User: The target is an aromatic ring hydroxylating enzyme from the Rhizobium/Agrobacterium group.

Target sequence: MPNTSEQTDLIKQVRQQLSMVIDPEIGRSVVDMGLIYRIEADQAGDMYISMTTTTKGCPASTFLKEAIQACAASVAGVKSVEVELTYDPPWNPAMMTP

Starting nanobody, numbered sequentially: DVQLVESGGGLVQPGGSLRLSCVASGFTISKYAMGWVRQAPGKGLEWVSDILVRGFTNYADSVKGRFAISRDNAKNTLYLQMNRLKPEDTAVYYCARHSGEDGGYGDGDFDIAGQGTQVTVSS

Predicted complex (target, then binder):
């Protein structure tokens, strides 16, 4: 199937930058913890990120959501960022990288 | 069983319109990025459009402004409205589901496609 590397490259750059955002409860990046469920972008650079926390009602959830939004928005080519916090599916430790 | 069934193709004059439908079964369409690809006679597959999980829509330059992708989640159905059709739009059109967790337009990781529906644009 043909694809375009332009939007794939943008999503890869954003996911790479998100590896710098640290979960303050565990001390590991949100990417390594499996907290980033989905990154989508359209042709205009509007971006959507689906994310979770280790537990529902986590006190750090607002901080993480805002940090993820700011980090993604800093990447060249990203015009806007919407971040959604979801617990569907619920996070579990198997989602972490070894 | 996971299945995609396209319909709505046919013969139409240049400048005409068609609406393609794709009914999905065995999965919930709104949980996946979905798209349309086409194959003109003697050519390879060409990406046409997709609609992402969040609802972003993307189009190939050749169809932008003329085609509109949409979905009806209650009917588990994907649509492609094709307006101002040209002879170069003649192709078999396939509905397809993306396999990836992340999505941009044209990523090419479709895991399921339908049987296709023929669109012929001829005077």
């Amino acid at each position: 199937m043909p694809n375009t590397s332009e939007q794939t490259d943008l999503i890869k750059q954003v996911r790479q930058q998100l590896s710098m955002v640290i979960d303050p409860e565990i001390g590991r990046s949100v990417v390594d913890m499996g907290l980033i469920y989905r990154i989508e972008a359209d042709q205009a650079g509007d971006m959507y990120i689906s994310m979770t926390t280790t537990t529902k009602g986590c006190p750090a959830s607002t901080f993480l959501k805002e940090a993820i939004q700011a980090c993604a928005a800093s990447v060249a080519g990203v015009k806007s960022v919407e971040v959604e916090l979801t617990y569907d599916p619920p996070w579990n430790p198997a989602m972490m990288t070894p | 069983d996971v299945q995609l069934v396209e319909s709505g193709g046919g013969l139409v004059q240049p400048g005409g319109s068609l609406r393609l439908s794709c009914v999905a079964s065995g999965f919930t369409i709104s949980k996946y990025a979905m798209g349309w690809v086409r194959q003109a006679p003697g050519k390879g597959l060409e990406w046409v459009s997709d609609i992402l999980v969040r609802g972003f829509t993307n189009y190939a330059d050749s169809v932008k402004g003329r085609f509109a992708i949409s979905r009806d989640n209650a009917k588990n159905t994907l649509y492609l409205q094709m307006n101002r059709l040209k002879p170069e739009d003649t192709a078999v059109y396939y509905c397809a589901r993306h396999s990836g967790e992340d999505g941009g337009y044209g990523d090419g990781d479709f895991d399921i496609a339908g049987q296709g529906t023929q669109v012929t644009v001829s005077s």

Expert: Every structure here, and every verdict on whether binding rises, falls or holds, is computed rather than measured.

User: In the first round, is the binder mutation Val53→Lys something I'd regret ordering?

Expert: Probably; predicted binding gets far worse. Val53 rests against the target's Arg38 and makes a backbone hydrogen bond to its Glu40. With lysine, no reliable binding arrangement emerges. A positive charge beside Arg38 may be unwelcome. The starting design remains the reference, the best so far.

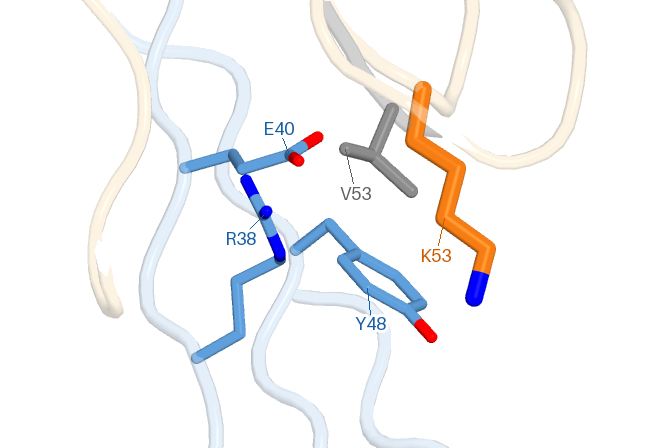
Val53→Lys, with the old side chain gray, the new one orange, and target residues Arg38, Glu40 and Tyr48 blue. These views use one predicted model apiece and draw its polar contacts as dashes; the description keeps to bonds found in a majority of the models.

User: Does Gly106→Leu weaken or strengthen binding?

Expert: Neither; it's predicted to hold steady. Gly106 makes a backbone hydrogen bond to the target's Asn3, whereas leucine touches the target's Thr8 and bonds to it through the backbone. That looks like an even trade, and the reference keeps glycine.

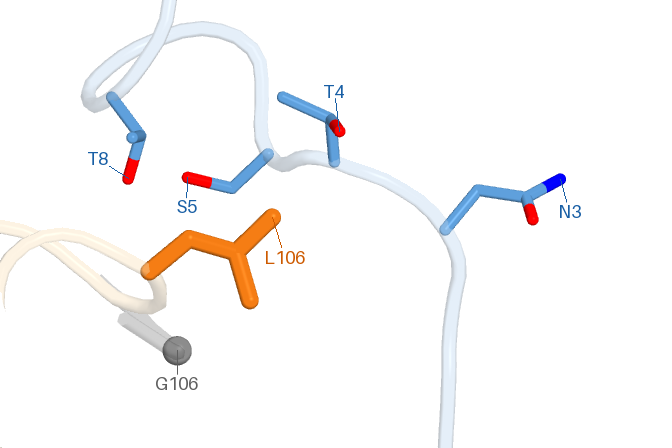
Gly106→Leu near target Asn3 and Thr8, with the old binder laid onto the new pose.

User: Is the Phe56→Leu variant a weaker or stronger partner for the target?

Expert: Weaker, the prediction suggests. The phenylalanine ring covers the target's Glu40, Ala41, Asp42, Asp46, Met47 and Tyr48, while the leucine variant cannot be placed with confidence. Losing that broad surface may leave this design with too little support. The reference is unchanged.

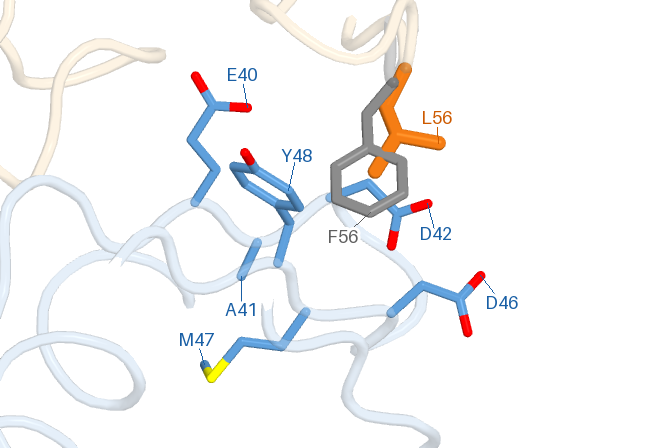
Phe56→Leu among target Glu40, Ala41, Asp42, Asp46, Met47 and Tyr48.

User: Would Gly103→Val be preferred over the reference for engaging the target?

Expert: Yes, it's predicted to bind better. Gly103 pairs backbone to backbone with Ile39 on a target strand, and valine extends the pairing to Ala41. Valine favors an extended backbone, so it plausibly steadies the loop in a strand-like shape. Elsewhere, binder Glu101 gains packing on target Arg38, while binder Gly100 loses its bond to that arginine and binder Asn58 stops packing on target Gln43. This variant becomes the reference.

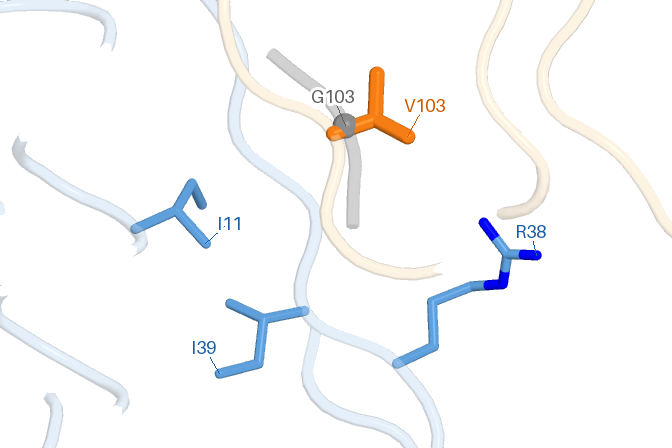
Gly103→Val beside target Ile11, Arg38 and Ile39.

User: If we introduce Asp102→Ser, should we expect the binder to improve?

Expert: No, expect a decline. Asp102 forms a salt bridge with Arg15 on a target helix, lies against the target's Ile11 and Ile39, and hydrogen-bonds to the Ile39 backbone. Serine offers only a hydrogen bond to Arg15. Other contacts rearrange, but apparently cannot replace the carboxylate's charge and reach. Asp102 stays.

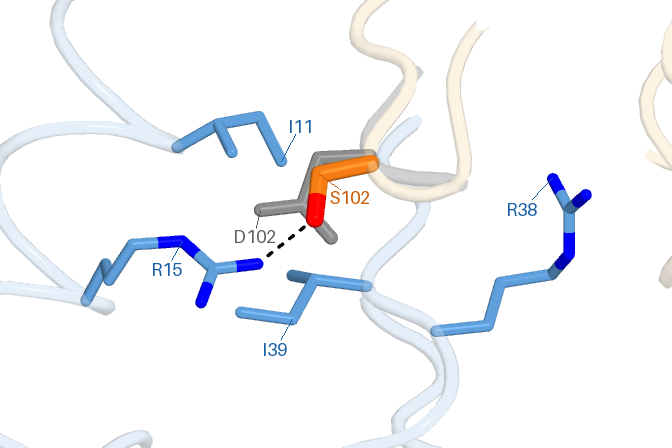
Asp102→Ser with target Ile11, Arg15, Arg38 and Ile39.

User: Would I regret ordering Leu52→Tyr, binding-wise?

Expert: Probably; computed binding gets worse. Both side chains lean on the target's Glu40, so the contacts don't explain the drop. The reference keeps Leu52.

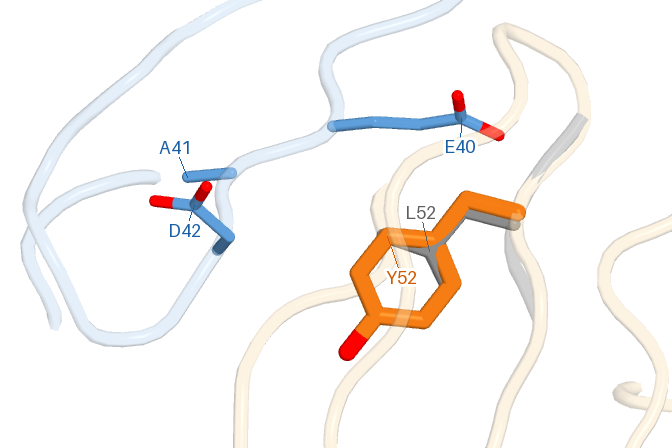
Leu52→Tyr next to target Glu40, Ala41 and Asp42.

User: Does Gly104→Glu weaken or strengthen the interaction?

Expert: Neither; modelled binding is about level. Gly104 only grazes the target's Ile11 and Ala41. Glutamate reaches the target's Thr8 and hydrogen-bonds to its Leu10 backbone, but sits near the like charge of its Asp9. Among other shifts, binder Tyr105 gains a backbone bond to target Ala41, while binder Phe56 loses contact with target Glu40 and Ala41. Gains and costs seem to cancel, so Gly104 stays.

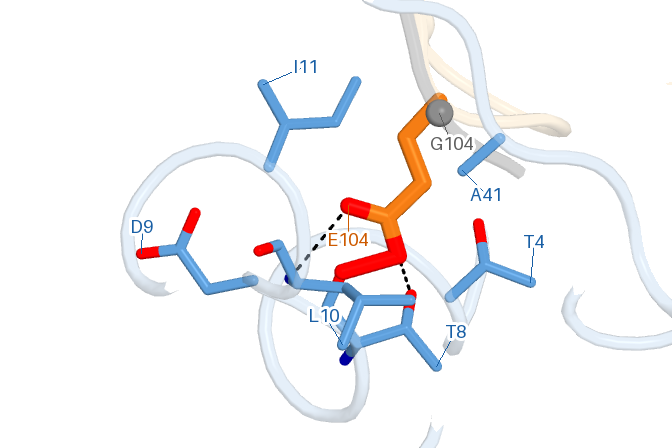
Gly104→Glu near target Thr8, Asp9, Leu10, Ile11 and Ala41.

User: Does Glu101→Ile make a weaker or stronger partner?

Expert: Weaker, it appears from the prediction. Both residues make a backbone hydrogen bond to the target's Arg38, but only glutamate also packs against it. Isoleucine branches close to the backbone and may be poorly shaped to lie along the arginine. The mutation is dropped.

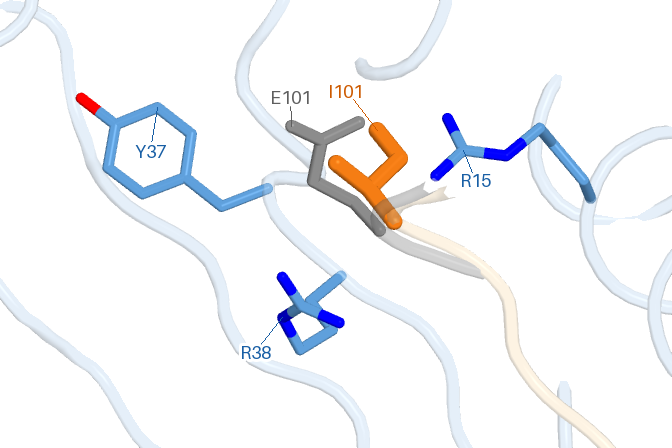
Glu101→Ile with target Arg15, Tyr37 and Arg38.

User: Would a variant with both Leu52→Asn and Val53→Asn be preferred over the reference?

Expert: No, the reference is predicted to bind far better. Leu52 and Val53 sit against the target's Glu40 and Arg38, respectively, and the variant has no dependable docked structure. Those charged target residues have hydrocarbon stems, which may suit nonpolar neighbors better than amides. This round can't divide the blame, and neither mutation is kept.

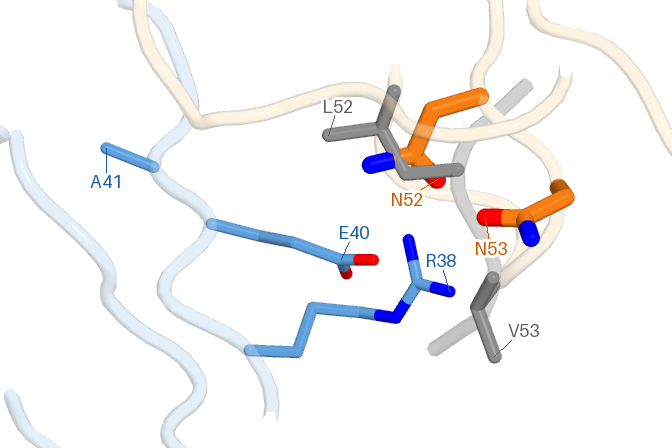
Leu52→Asn and Val53→Asn beside target Arg38, Glu40 and Ala41.

User: Should we expect an improvement from Glu101→Tyr?

Expert: No, expect no meaningful change. Tyrosine preserves both the backbone bond and the packing with the target's Arg38. Set beside the isoleucine result, this suggests that lying against the arginine matters more than carrying the opposite charge. Glu101 stays.

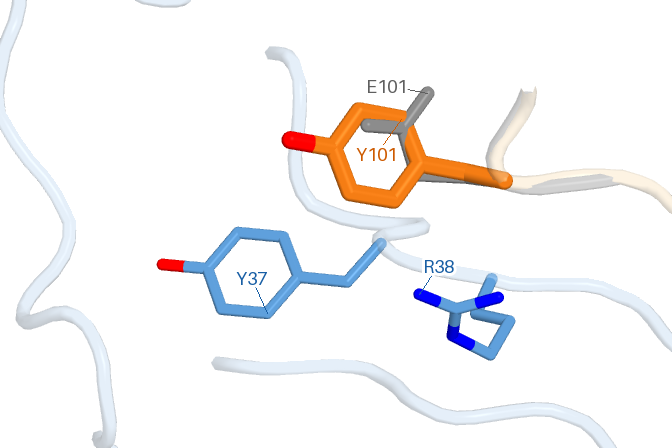
Glu101→Tyr alongside target Tyr37 and Arg38.

User: Is Arg54→Ser a mutation I'd regret ordering?

Expert: No, it improves predicted binding. Arg54 touches the target's Tyr48 and Glu82, forming a salt bridge with the latter. Serine gives up Glu82, keeps the Tyr48 contact and the backbone bond to target Glu40, and adds a side-chain hydrogen bond to Glu40. A short hydroxyl group may be worth more here than a salt bridge that ties down a long, flexible chain. Ser54 joins Val103 in the reference.

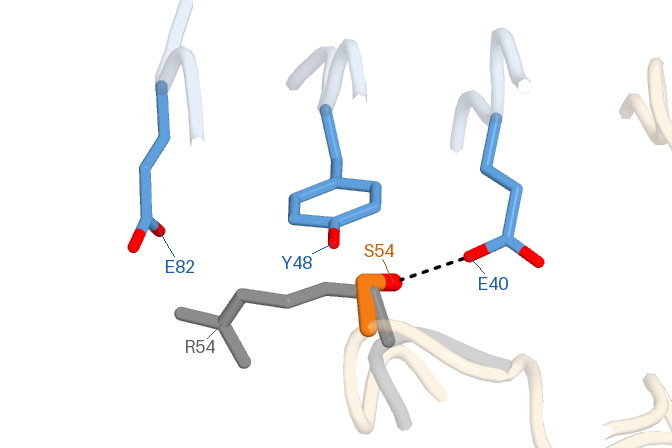
Arg54→Ser with target Glu40, Tyr48 and Glu82.

User: Does Ser54→Tyr weaken or strengthen binding?

Expert: It weakens predicted binding sharply. Tyrosine spreads over the target's Arg38, Glu40, Tyr48 and Ser50 and hydrogen-bonds to Ser50, but loses serine's side-chain bond to Glu40. A compact fit at Glu40 seems to count for more than wider contact. Ser54 stays.

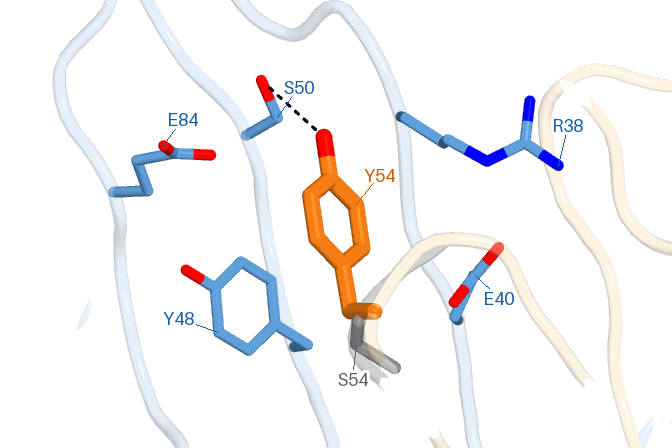
Ser54→Tyr among target Arg38, Glu40, Tyr48 and Ser50.

User: With Val53→Phe and Phe56→Leu together, is the binder a weaker or stronger partner?

Expert: Stronger, according to the prediction. Phe53 keeps valine's contacts with the target's Arg38 and Glu40 and also reaches its Tyr48. Leu56 still touches the target's Ala41, Asp42 and Asp46, but not Glu40, Met47 or Tyr48. Binder Glu101 also loses its backbone bond to target Arg38.

Leu56 alone is unfavorable in the starting design, so the new ring may be taking over the job of covering Tyr48. However, Phe53 is not tested alone, and the background now includes Ser54 and Val103, so the credit goes to the pair. Both enter the reference.

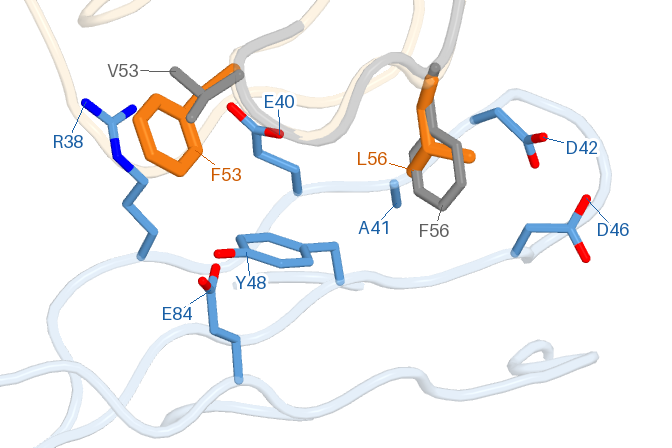
Val53→Phe and Phe56→Leu with target Arg38, Glu40, Ala41, Asp42, Asp46 and Tyr48.

User: Would Leu52→His plus Gly106→Leu be preferred over this reference?

Expert: No, the reference is expected to bind far better and is retained. Its Leu52 rests on target Glu40, and its Gly106 just brushes target Pro2 and Thr4. How the variant would sit is uncertain. Suspicion falls on histidine, since Leu106 is neutral in an earlier design and other variants lacking Leu52 fare poorly, but this round doesn't isolate it.

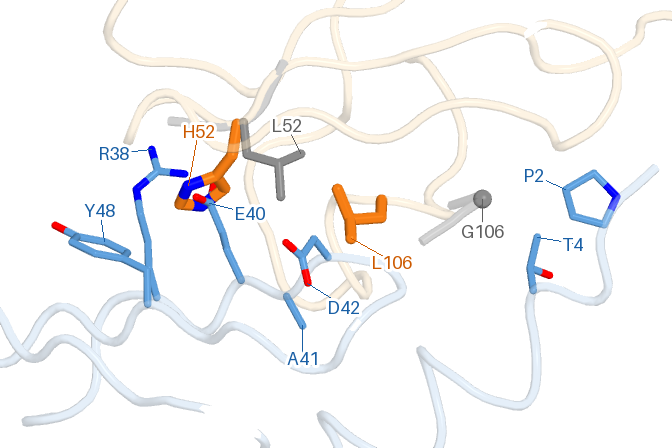
Leu52→His and Gly106→Leu near target Pro2, Thr4 and Glu40, with the variant laid onto the earlier design's pose.

User: If we introduce Thr28→Pro and Ser54→Arg, should the binder improve?

Expert: No, expect a large decline. Neither residue at position 28 makes lasting contact with the target. Arginine restores the salt bridge to target Glu82 and sacrifices the side-chain bond to target Glu40. That reverses an earlier gain and likely contributes, though proline could also distort its own loop. Neither is carried forward.

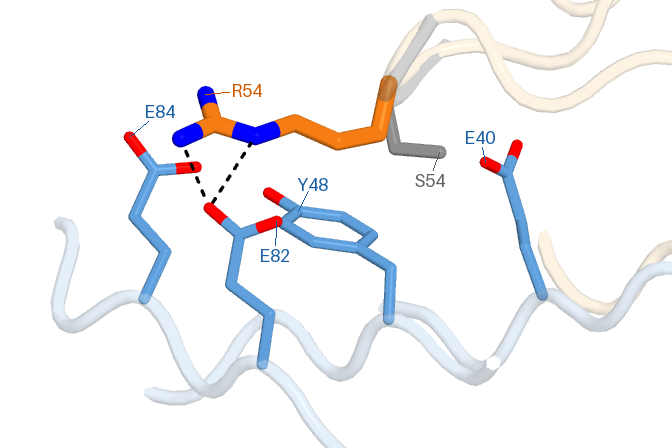
Ser54→Arg beside target Glu40, Tyr48, Glu82 and Glu84.

User: Would I regret ordering Glu101→Lys?

Expert: Not really; predicted binding is about the same. Lysine still lies against the target's Arg38 despite their like charges, though binder Lys31 loses its salt bridge with target Asp88. Tolerance of a charge reversal again suggests that packing is what counts at this position. The reference keeps Glu101.

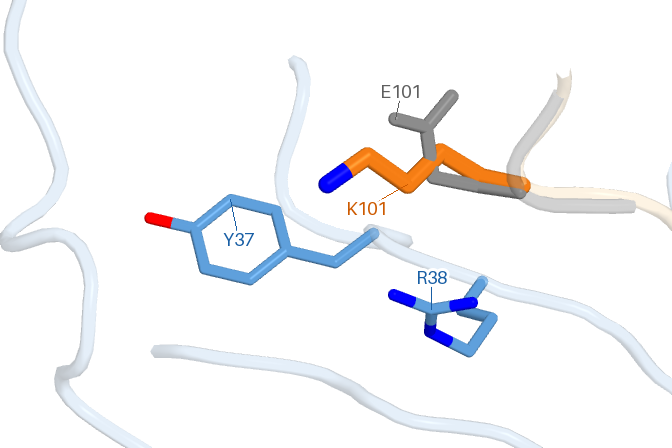
Glu101→Lys next to target Tyr37 and Arg38.

User: Does Tyr105→Arg weaken or strengthen binding?

Expert: It's predicted to weaken it. Tyr105 nestles against the target's Pro2, Gln7 and Gln43, and arginine retains only the glutamines. Around target Gln43, binder Asn58 and Tyr59 gain contacts while binder Lys64 loses a hydrogen bond. Aromatic rings stack well on proline, so losing Pro2 is a plausible cause. Tyr105 stays.

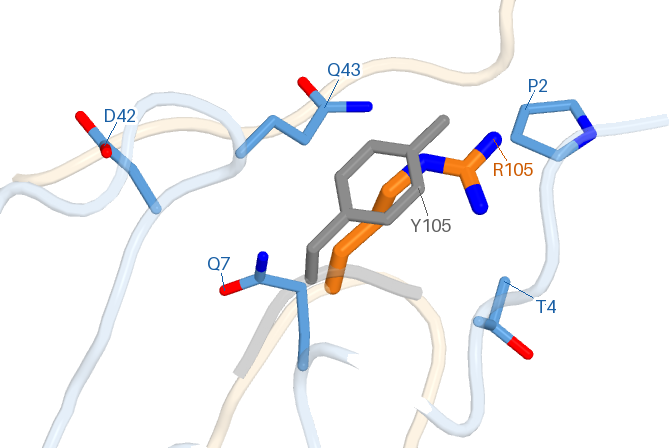
Tyr105→Arg with target Pro2, Gln7 and Gln43.

User: Which design comes out best overall?

Expert: The one carrying Val53→Phe, Arg54→Ser, Phe56→Leu and Gly103→Val. It is predicted to bind far better than the start, with a confidently modelled interface.

Final sequence: DVQLVESGGGLVQPGGSLRLSCVASGFTISKYAMGWVRQAPGKGLEWVSDILFSGLTNYADSVKGRFAISRDNAKNTLYLQMNRLKPEDTAVYYCARHSGEDVGYGDGDFDIAGQGTQVTVSS

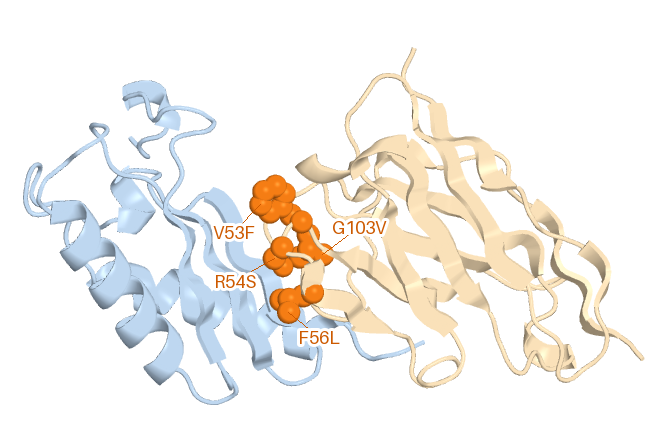
The whole final complex, with the target pale blue, the binder pale orange and the side chains that differ from the start as orange spheres.

User: What does this target want from a binder?

Expert: The predictions favor gripping the target strand from Arg38 to Asp42 with two binder loops. In one, they favor leucine at 52 against target Glu40 and a small serine at 54 that hydrogen-bonds to it. An aromatic ring reaching target Tyr48 also seems useful, with Phe53 plus Leu56 the best arrangement tried.

In the other loop, they favor aspartate at 102 for target Arg15, valine at 103 for backbone pairing with target Ile39 and Ala41, and tyrosine at 105 against target Pro2, Gln7 and Gln43. Binder position 101 accepts glutamate, tyrosine or lysine, all of which pack against target Arg38, while Glu104 and Leu106 each bring no gain alone.

The predictions argue against replacing the binder's Leu52, Asp102 or Tyr105, and against lysine at 53, bulky residues at 54, isoleucine at 101, or removing the ring at 56 with nothing to compensate.